# Nanobody edits at the interface with a Streptomyces lydicus cold-shock protein

Target, a cold-shock protein from Streptomyces lydicus: MIMRVRAMPTGTVKWYEAGRGVGVITQDGTETDAMAFRSAIQGNRERGLLQGERVLFNITQDAAGIRADNIYRLGQL

Starting nanobody (VHH): QVQLVESGGGLVQAGGSLRLSCAASGFTSRAIAMAWYRQAPGKEREWVAAIISIVGETRYADSVKGRFTISRDNAKNTVYLQMNSLKPEDTAVYYCNVILLPSPRRTERYWGQGTQVTVSA

In silico complex, binder last:
């Protein structure tokens, strides 16, 4: 299945488990949750994400669900 | 009063080129991203390209990679979309979009009125 990048929303990190490198981002406006993986974090991905952190990202949809790609942390401004 | 004014659209033959401009004004807060979207008749608005200002990176939808280039003039808050090797499926209204960060926890998103691009076979 070809994955389609259709939007570039902003959102808030709902939770992130640094030990596993996985978390969830809630998209602004729609309240839709997207999975967030350490490999998709831009910049210093070793730090991971923090609960409540504001992010900019792409939505990628595939058979496994909704994933956040190209995750940019906005709190580092 | 944030204002986004797109220009540069028009009618062009397949294989041709157009350069779109978006002049952004009316804000003093930091722009975190500037982007182009497009919407063809009967379709959803889709993302095309973005400049992620906070890190100085550009990103493109797969359908336009290698053909479209986004750039900006930071002095004037103007973003450009150079569109080369145009195809009939690129026909759409192109919208400029700016995301601002007026406070640490709040983002604001603004849209332009759009500019029509028509690519004939």
């Amino acid at each position: 299945m070809i994955m389609r990048v259709r939007a570039m929303p902003t959102g808030t990190v709902k939770w992130y488990e640094a030990g596993r490198g996985v978390g969830v981002i809630t998209q602004d406006g729609t309240e839709t949750d997207a999975m967030a993986f350490r490999s998709a974090i831009q910049g210093n991905r070793e730090r991971g994400l923090l609960q409540g952190e504001r992010v900019l990202f792409n939505i990628t949809q595939d058979a496994a669900g909704i994933r956040a790609d190209n995750i940019y942390r906005l709190g580092q401004l | 009063q944030v204002q986004l004014v797109e220009s540069g659209g028009g009618l062009v033959q397949a294989g041709g080129s157009l350069r779109l401009s978006c002049a952004a004004s009316g804000f003093t807060s930091r722009a975190i991203a500037m982007a182009w979207y497009r919407q063809a008749p009967g379709k959803e608005r889709e993302w095309v390209a973005a400049i992620i200002s906070i890190v100085g990176e550009t990103r493109y939808a797969d359908s336009v990679k290698g053909r479209f280039t986004i750039s900006r003039d930071n002095a004037k808050n103007t973003v450009y979309l150079q569109m080369n090797s145009l195809k009939p499926e690129d026909t759409a209204v192109y919208y400029c979009n700016v995301i601002l960060l007026p406070s640490p926890r709040r983002t604001e998103r603004y849209w332009g009125q759009g500019t029509q691009v028509t690519v004939s076979a």

The site spanned target strands and loops, including Arg6 to Thr10, Arg54, Leu56 and Asn70 to Leu77. In the binder's framework, Glu44 formed a salt bridge with target Arg6, while Trp47 and Tyr37 hydrogen-bonded to the target backbone at Arg6 and Met8, respectively. Numbering is sequential along each chain and follows no antibody scheme. All structures and effects on binding were computed by a predictive model, not measured.

## CDR2 and the neighbouring loops

The first variant had phenylalanine in place of Ile52, a CDR2 residue that lay against target Met8, Leu56 and Tyr72. Once this edit was in the sequence, predicted affinity was far lower than for the parent, the best design up to that point. No reliable complex emerged, possibly because the ring was too bulky for this hydrophobic patch.

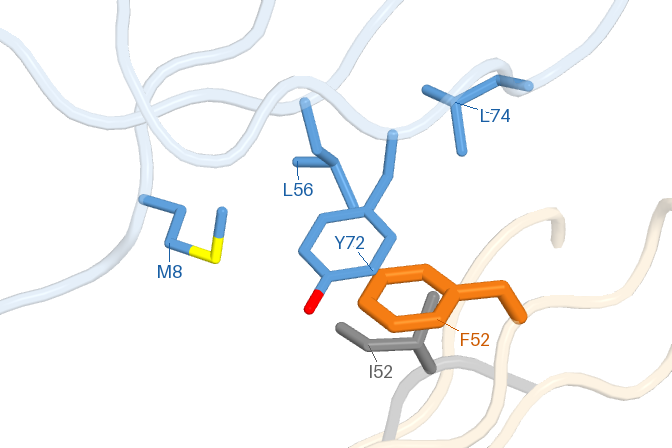
Phenylalanine (orange) in place of binder Ile52 (gray), with target Met8, Leu56, Tyr72 and Leu74 (blue). Only one of the repeated predictions is pictured each time, with dashes for its possible hydrogen bonds; the description keeps to bonds found in a majority of the models.

The next variant combined valine in place of Ile32 and glutamate in place of Met34, both in CDR1, with phenylalanine in place of Leu101 in CDR3. Ile32 had rested on target Leu74, Leu101 had grazed it, and Met34 had no stable contact. The binder's modelled hold was much weaker. Its placement was uncertain, and no single edit could be blamed.

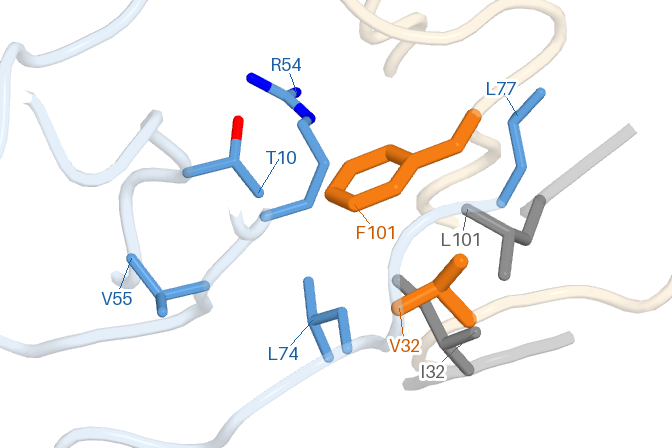
Phenylalanine in place of binder Leu101 and valine in place of Ile32, near target Leu74 and Leu77.

Phenylalanine in place of Leu101 was then joined by lysine in place of Ala50 and glycine in place of Arg59, both in CDR2. Ala50 had contacted target Met8, while Arg59 had hydrogen-bonded to target Gln42 and Tyr72. Predicted binding deteriorated sharply, with no dependable pose. A charge beside the methionine or loss of the arginine's bonds could have contributed.

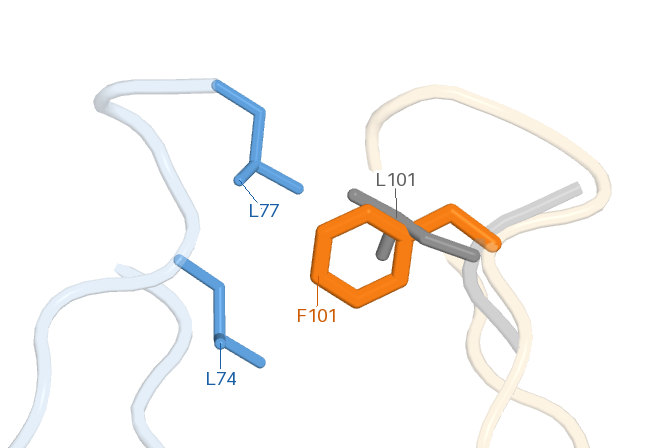
Phenylalanine in place of binder Leu101, overlaid on the parent's pose, with target Leu74 and Leu77.

Another variant carried valine in place of Ile32, leucine in place of Ser53 (CDR2) and leucine in place of Arg105 (CDR3). Ile32 had met target Leu74, Ser53 had no regular partner, and Arg105 had brushed target Gly52 and Arg54. These edits strengthened predicted binding, and the variant became the parent.

The edited positions kept their contacts. Elsewhere, binder Glu57 and Leu101 settled against target Tyr72 and Leu74, respectively, while Ile52 lost target Leu56. Removing a positive charge near target Arg54 may have helped, but that edit was not isolated.

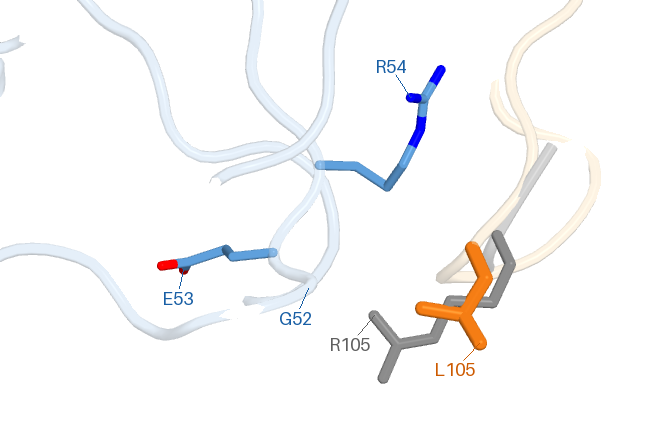
Leucine in place of binder Arg105, with target Gly52, Glu53 and Arg54.

Isoleucine in place of Pro102 altered a CDR3 position with no persistent target contact. Computationally, this binder bound unfavorably compared with the parent. The isoleucine found no partner either, and binder Trp47 lost its packing on target Asn58, suggesting an indirect effect.

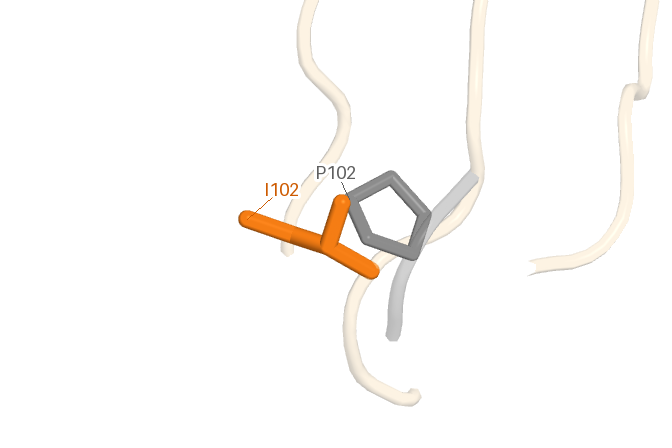
Isoleucine in place of binder Pro102, with no target residue near enough to draw.

Glutamine in place of Arg30 (CDR1) came with leucine in place of Glu57 and threonine in place of Arg59. Arg30 had skimmed target Leu77, Glu57 had hydrogen-bonded to target Tyr72, and Arg59 to target Gln42, Asn70 and Tyr72. This variant was predicted to be a far weaker binder. It could not be placed reliably, plausibly because the polar network around the tyrosine was disrupted.

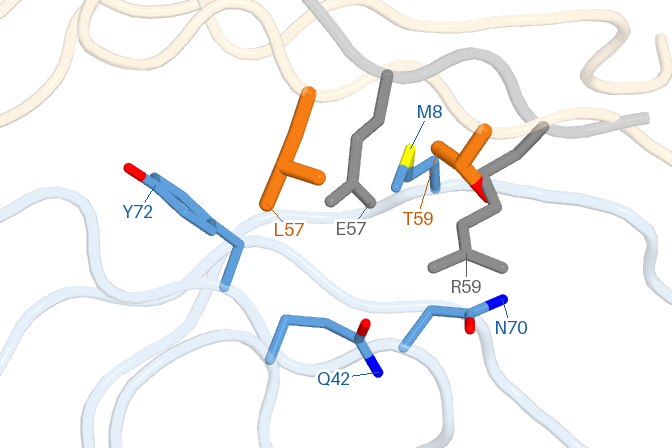
Threonine in place of binder Arg59 and leucine in place of Glu57, with target Gln42, Asn70 and Tyr72.

## CDR1 and CDR2 around target Leu56 and Tyr72

The following variant had serine in place of Ala33, glutamate in place of Met34 and isoleucine in place of Pro102. Ala33, in CDR1, had lightly touched target Leu56, and the others had no stable contact. With these edits in the sequence, predicted affinity was higher, and all were carried forward.

Binder Ile52 regained target Leu56, Leu105 made a backbone hydrogen bond to target Arg54, and Thr107 bonded to target Thr10, while Leu101 left target Leu74. Contacts at the edited positions were unchanged and did not explain the gain. Since Ile102 alone had been unfavorable, the CDR1 edits probably offset or altered its effect.

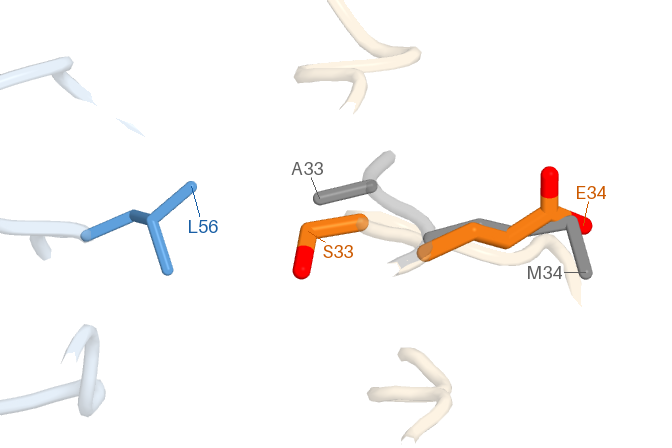
Serine in place of binder Ala33 and glutamate in place of Met34, with target Leu56.

Methionine in place of Arg30 was combined with leucine in place of Val32 and asparagine in place of Ile52. Arg30 and Val32 had made only glancing contacts, including with target Leu77, whereas Ile52 had sat against target Met8, Leu56 and Tyr72. The modelled hold on the target was weaker.

The binder adopted a different pose, with Met30 on target Val22, Leu32 on target Phe37 and Ala64, and Asn52 hydrogen-bonded to that alanine's backbone. A polar residue at position 52 may have suited the original hydrophobic patch poorly.

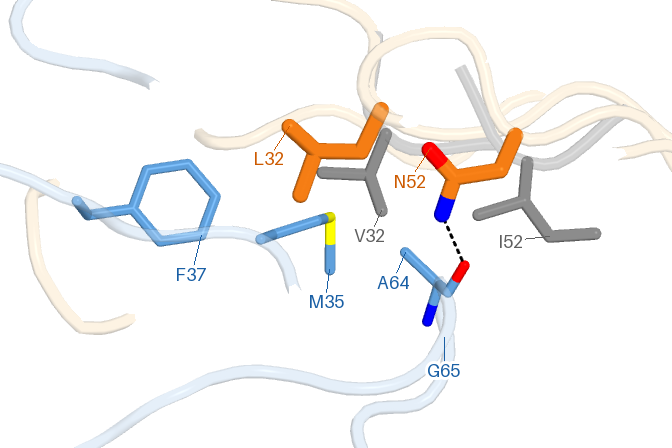
Asparagine in place of binder Ile52 and leucine in place of Val32, with the parent overlaid on the variant's pose, near target Phe37 and Ala64.

Tyrosine in place of Arg59 changed only the residue bonded to target Gln42, Asn70 and Tyr72. Predicted binding deteriorated greatly versus the parent, and no trustworthy pose was found. A rigid ring probably could not reproduce arginine's flexible reach and multiple hydrogen-bond donors.

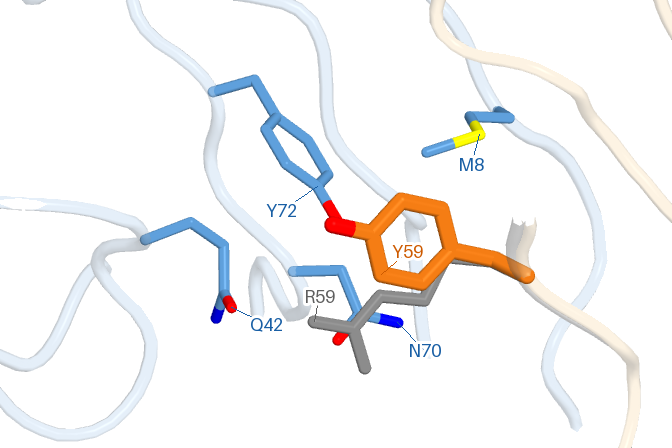
Tyrosine in place of binder Arg59, overlaid on the parent's pose, with target Gln42, Asn70 and Tyr72.

Serine in place of Ala50 accompanied proline in place of both Ile54 (CDR2) and Leu101. Ala50 had grazed target Met8, and the other two had leaned on target Leu77. The edits severely weakened computed binding and left the pose unresolved. The prolines may have distorted the loops, although their effects were not separated from the serine's.

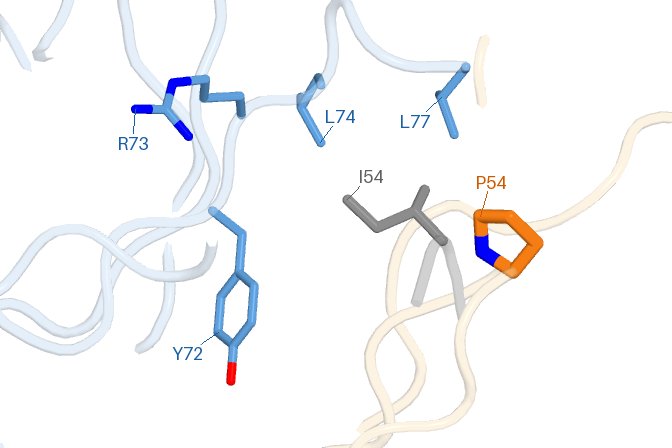
Proline in place of binder Ile54, overlaid on the parent's pose, with target Tyr72, Leu74 and Leu77.

## CDR3 and the polar contacts

Alanine in place of Leu101 shortened a side chain resting on target Leu77. Computationally, this binder bound favorably compared with the parent, which it replaced. Ala101 still reached target Leu77, although binder Ile54 no longer packed there. The contacts offered no clear explanation.

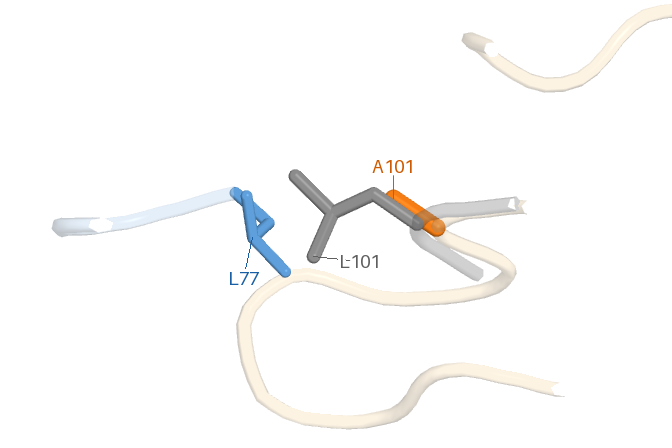
Alanine in place of binder Leu101, with target Leu77.

Phenylalanine in place of Ala101 enlarged the same neighbour of target Leu77. The variant was predicted to be about as effective a binder, and alanine was retained. The ring lay on target Leu74, as did binder Val32, while binder Leu105 picked up target Leu77. This hydrophobic region apparently allowed alternative packing arrangements.

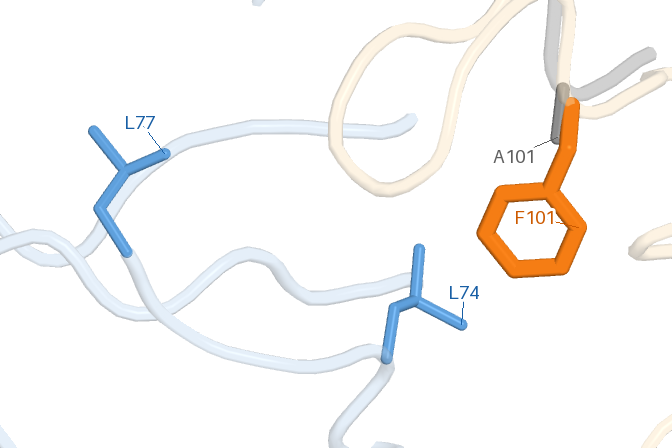
Phenylalanine in place of binder Ala101, with target Leu74 and Leu77.

Glycine in place of Ser33 came with serine in place of Arg59 and leucine in place of Pro104. Ser33 had brushed target Leu56, Pro104 had skimmed target Gln76 and Leu77, and Arg59 had bonded to target Gln42, Asn70 and Tyr72. Once the edits were in, expected affinity was far lower. No pose was dependable, and serine was probably too short to preserve those bonds, though the other edits may have contributed.

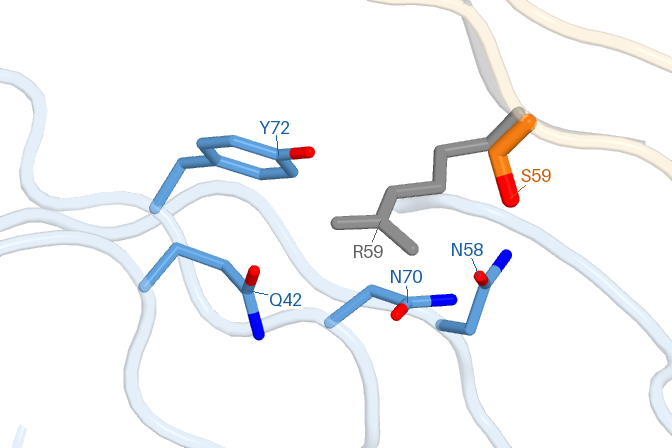
Serine in place of binder Arg59, overlaid on the parent's pose, with target Gln42, Asn70 and Tyr72.

Glycine in place of Arg59 was next combined with alanine in place of Ser103 and phenylalanine in place of Leu105. Arg59 had held the same bonds, while Ser103 and Leu105 had marginal contact with target Leu77 and Arg54, respectively. The predicted hold was much weaker. As with every replacement of Arg59, the complex was poorly defined, again suggesting that its bonds mattered.

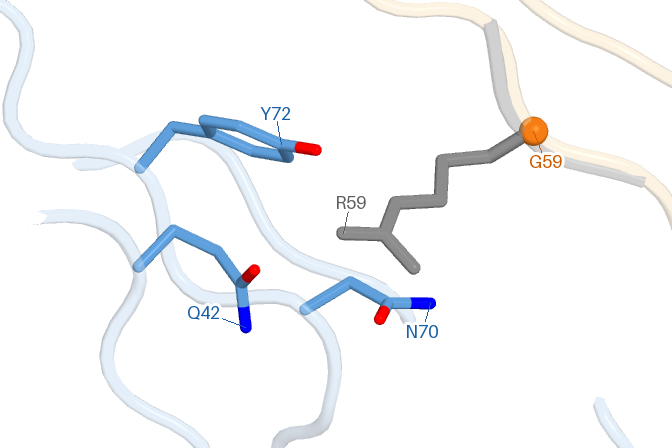
Glycine in place of binder Arg59, overlaid on the parent's pose, with target Gln42, Asn70 and Tyr72.

A CDR3 variant had valine in place of Ser103, glutamate in place of Thr107 and isoleucine in place of Arg109. Thr107 had hydrogen-bonded to target Thr10 and Arg54. Ser103 had just reached target Leu77, and Arg109 target Met8 and Pro9. Modelled binding deteriorated steeply, with no reliable placement. Loss of the threonine's close polar fit was a plausible but unisolated cause.

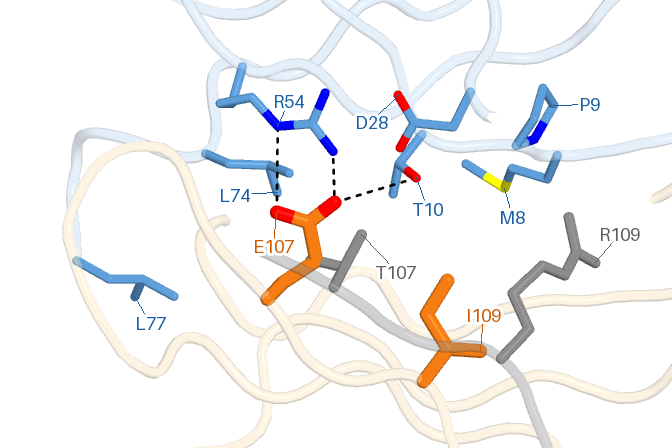
Glutamate in place of binder Thr107 and isoleucine in place of Arg109, with target Pro9, Thr10, Asp28 and Arg54.

Serine in place of Arg109 removed a long, charged side chain that had grazed target Met8 and Pro9. The edit strengthened predicted binding and was kept. Ser109 made no lasting contact, while binder Ser33 now packed against target Leu56. Shedding a loosely engaged arginine may have let the binder seat better.

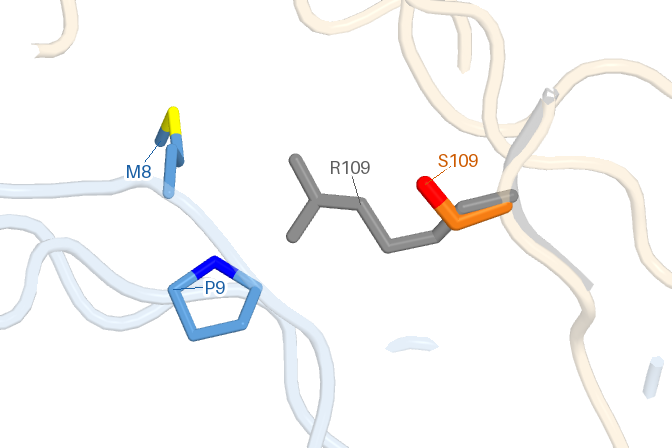
Serine in place of binder Arg109, with target Met8 and Pro9.

## The whole interface

The Ser109 variant was the best overall, with a confidently modelled interface and far better predicted binding than the start. It also retained Val32, Ser33, Glu34, Leu53, Ala101, Ile102 and Leu105.

Final nanobody: QVQLVESGGGLVQAGGSLRLSCAASGFTSRAVSEAWYRQAPGKEREWVAAIILIVGETRYADSVKGRFTISRDNAKNTVYLQMNSLKPEDTAVYYCNVILAISPLRTESYWGQGTQVTVSA

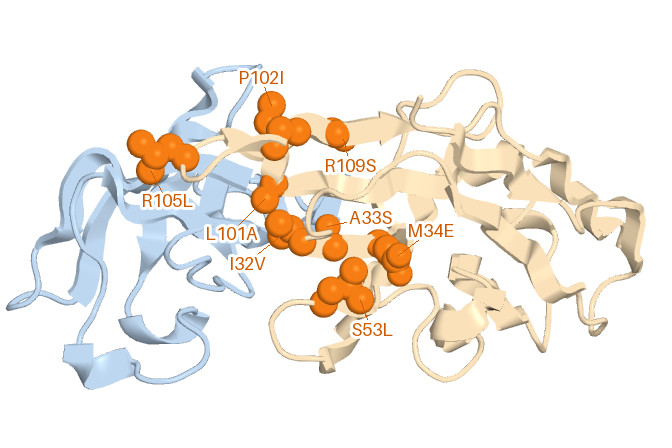
The final complex, with the target pale blue, the binder pale orange and side chains that differ from the start as orange spheres.

The predictions favored an aliphatic side chain at binder position 52, where isoleucine met target Met8, Leu56 and Tyr72, and arginine at 59 for hydrogen bonds to target Gln42, Asn70 and Tyr72. With less direct support, they favored keeping Glu57 against target Tyr72 and the small hydroxyl side chain of Thr107, which finally bonded to target Thr10, Asp28 and Arg54. The framework's aromatic Tyr37 and Trp47 and acidic Glu44 held the target's N-terminal segment but were never varied.

Binder position 101 accepted either a small or an aromatic hydrophobic residue, and 109 favored serine over arginine. The predictions argued against phenylalanine at 52 or replacing Arg59 and, from combined edits only, against a polar residue at 52, lysine at 50, glutamate at 107 and prolines at 54 and 101.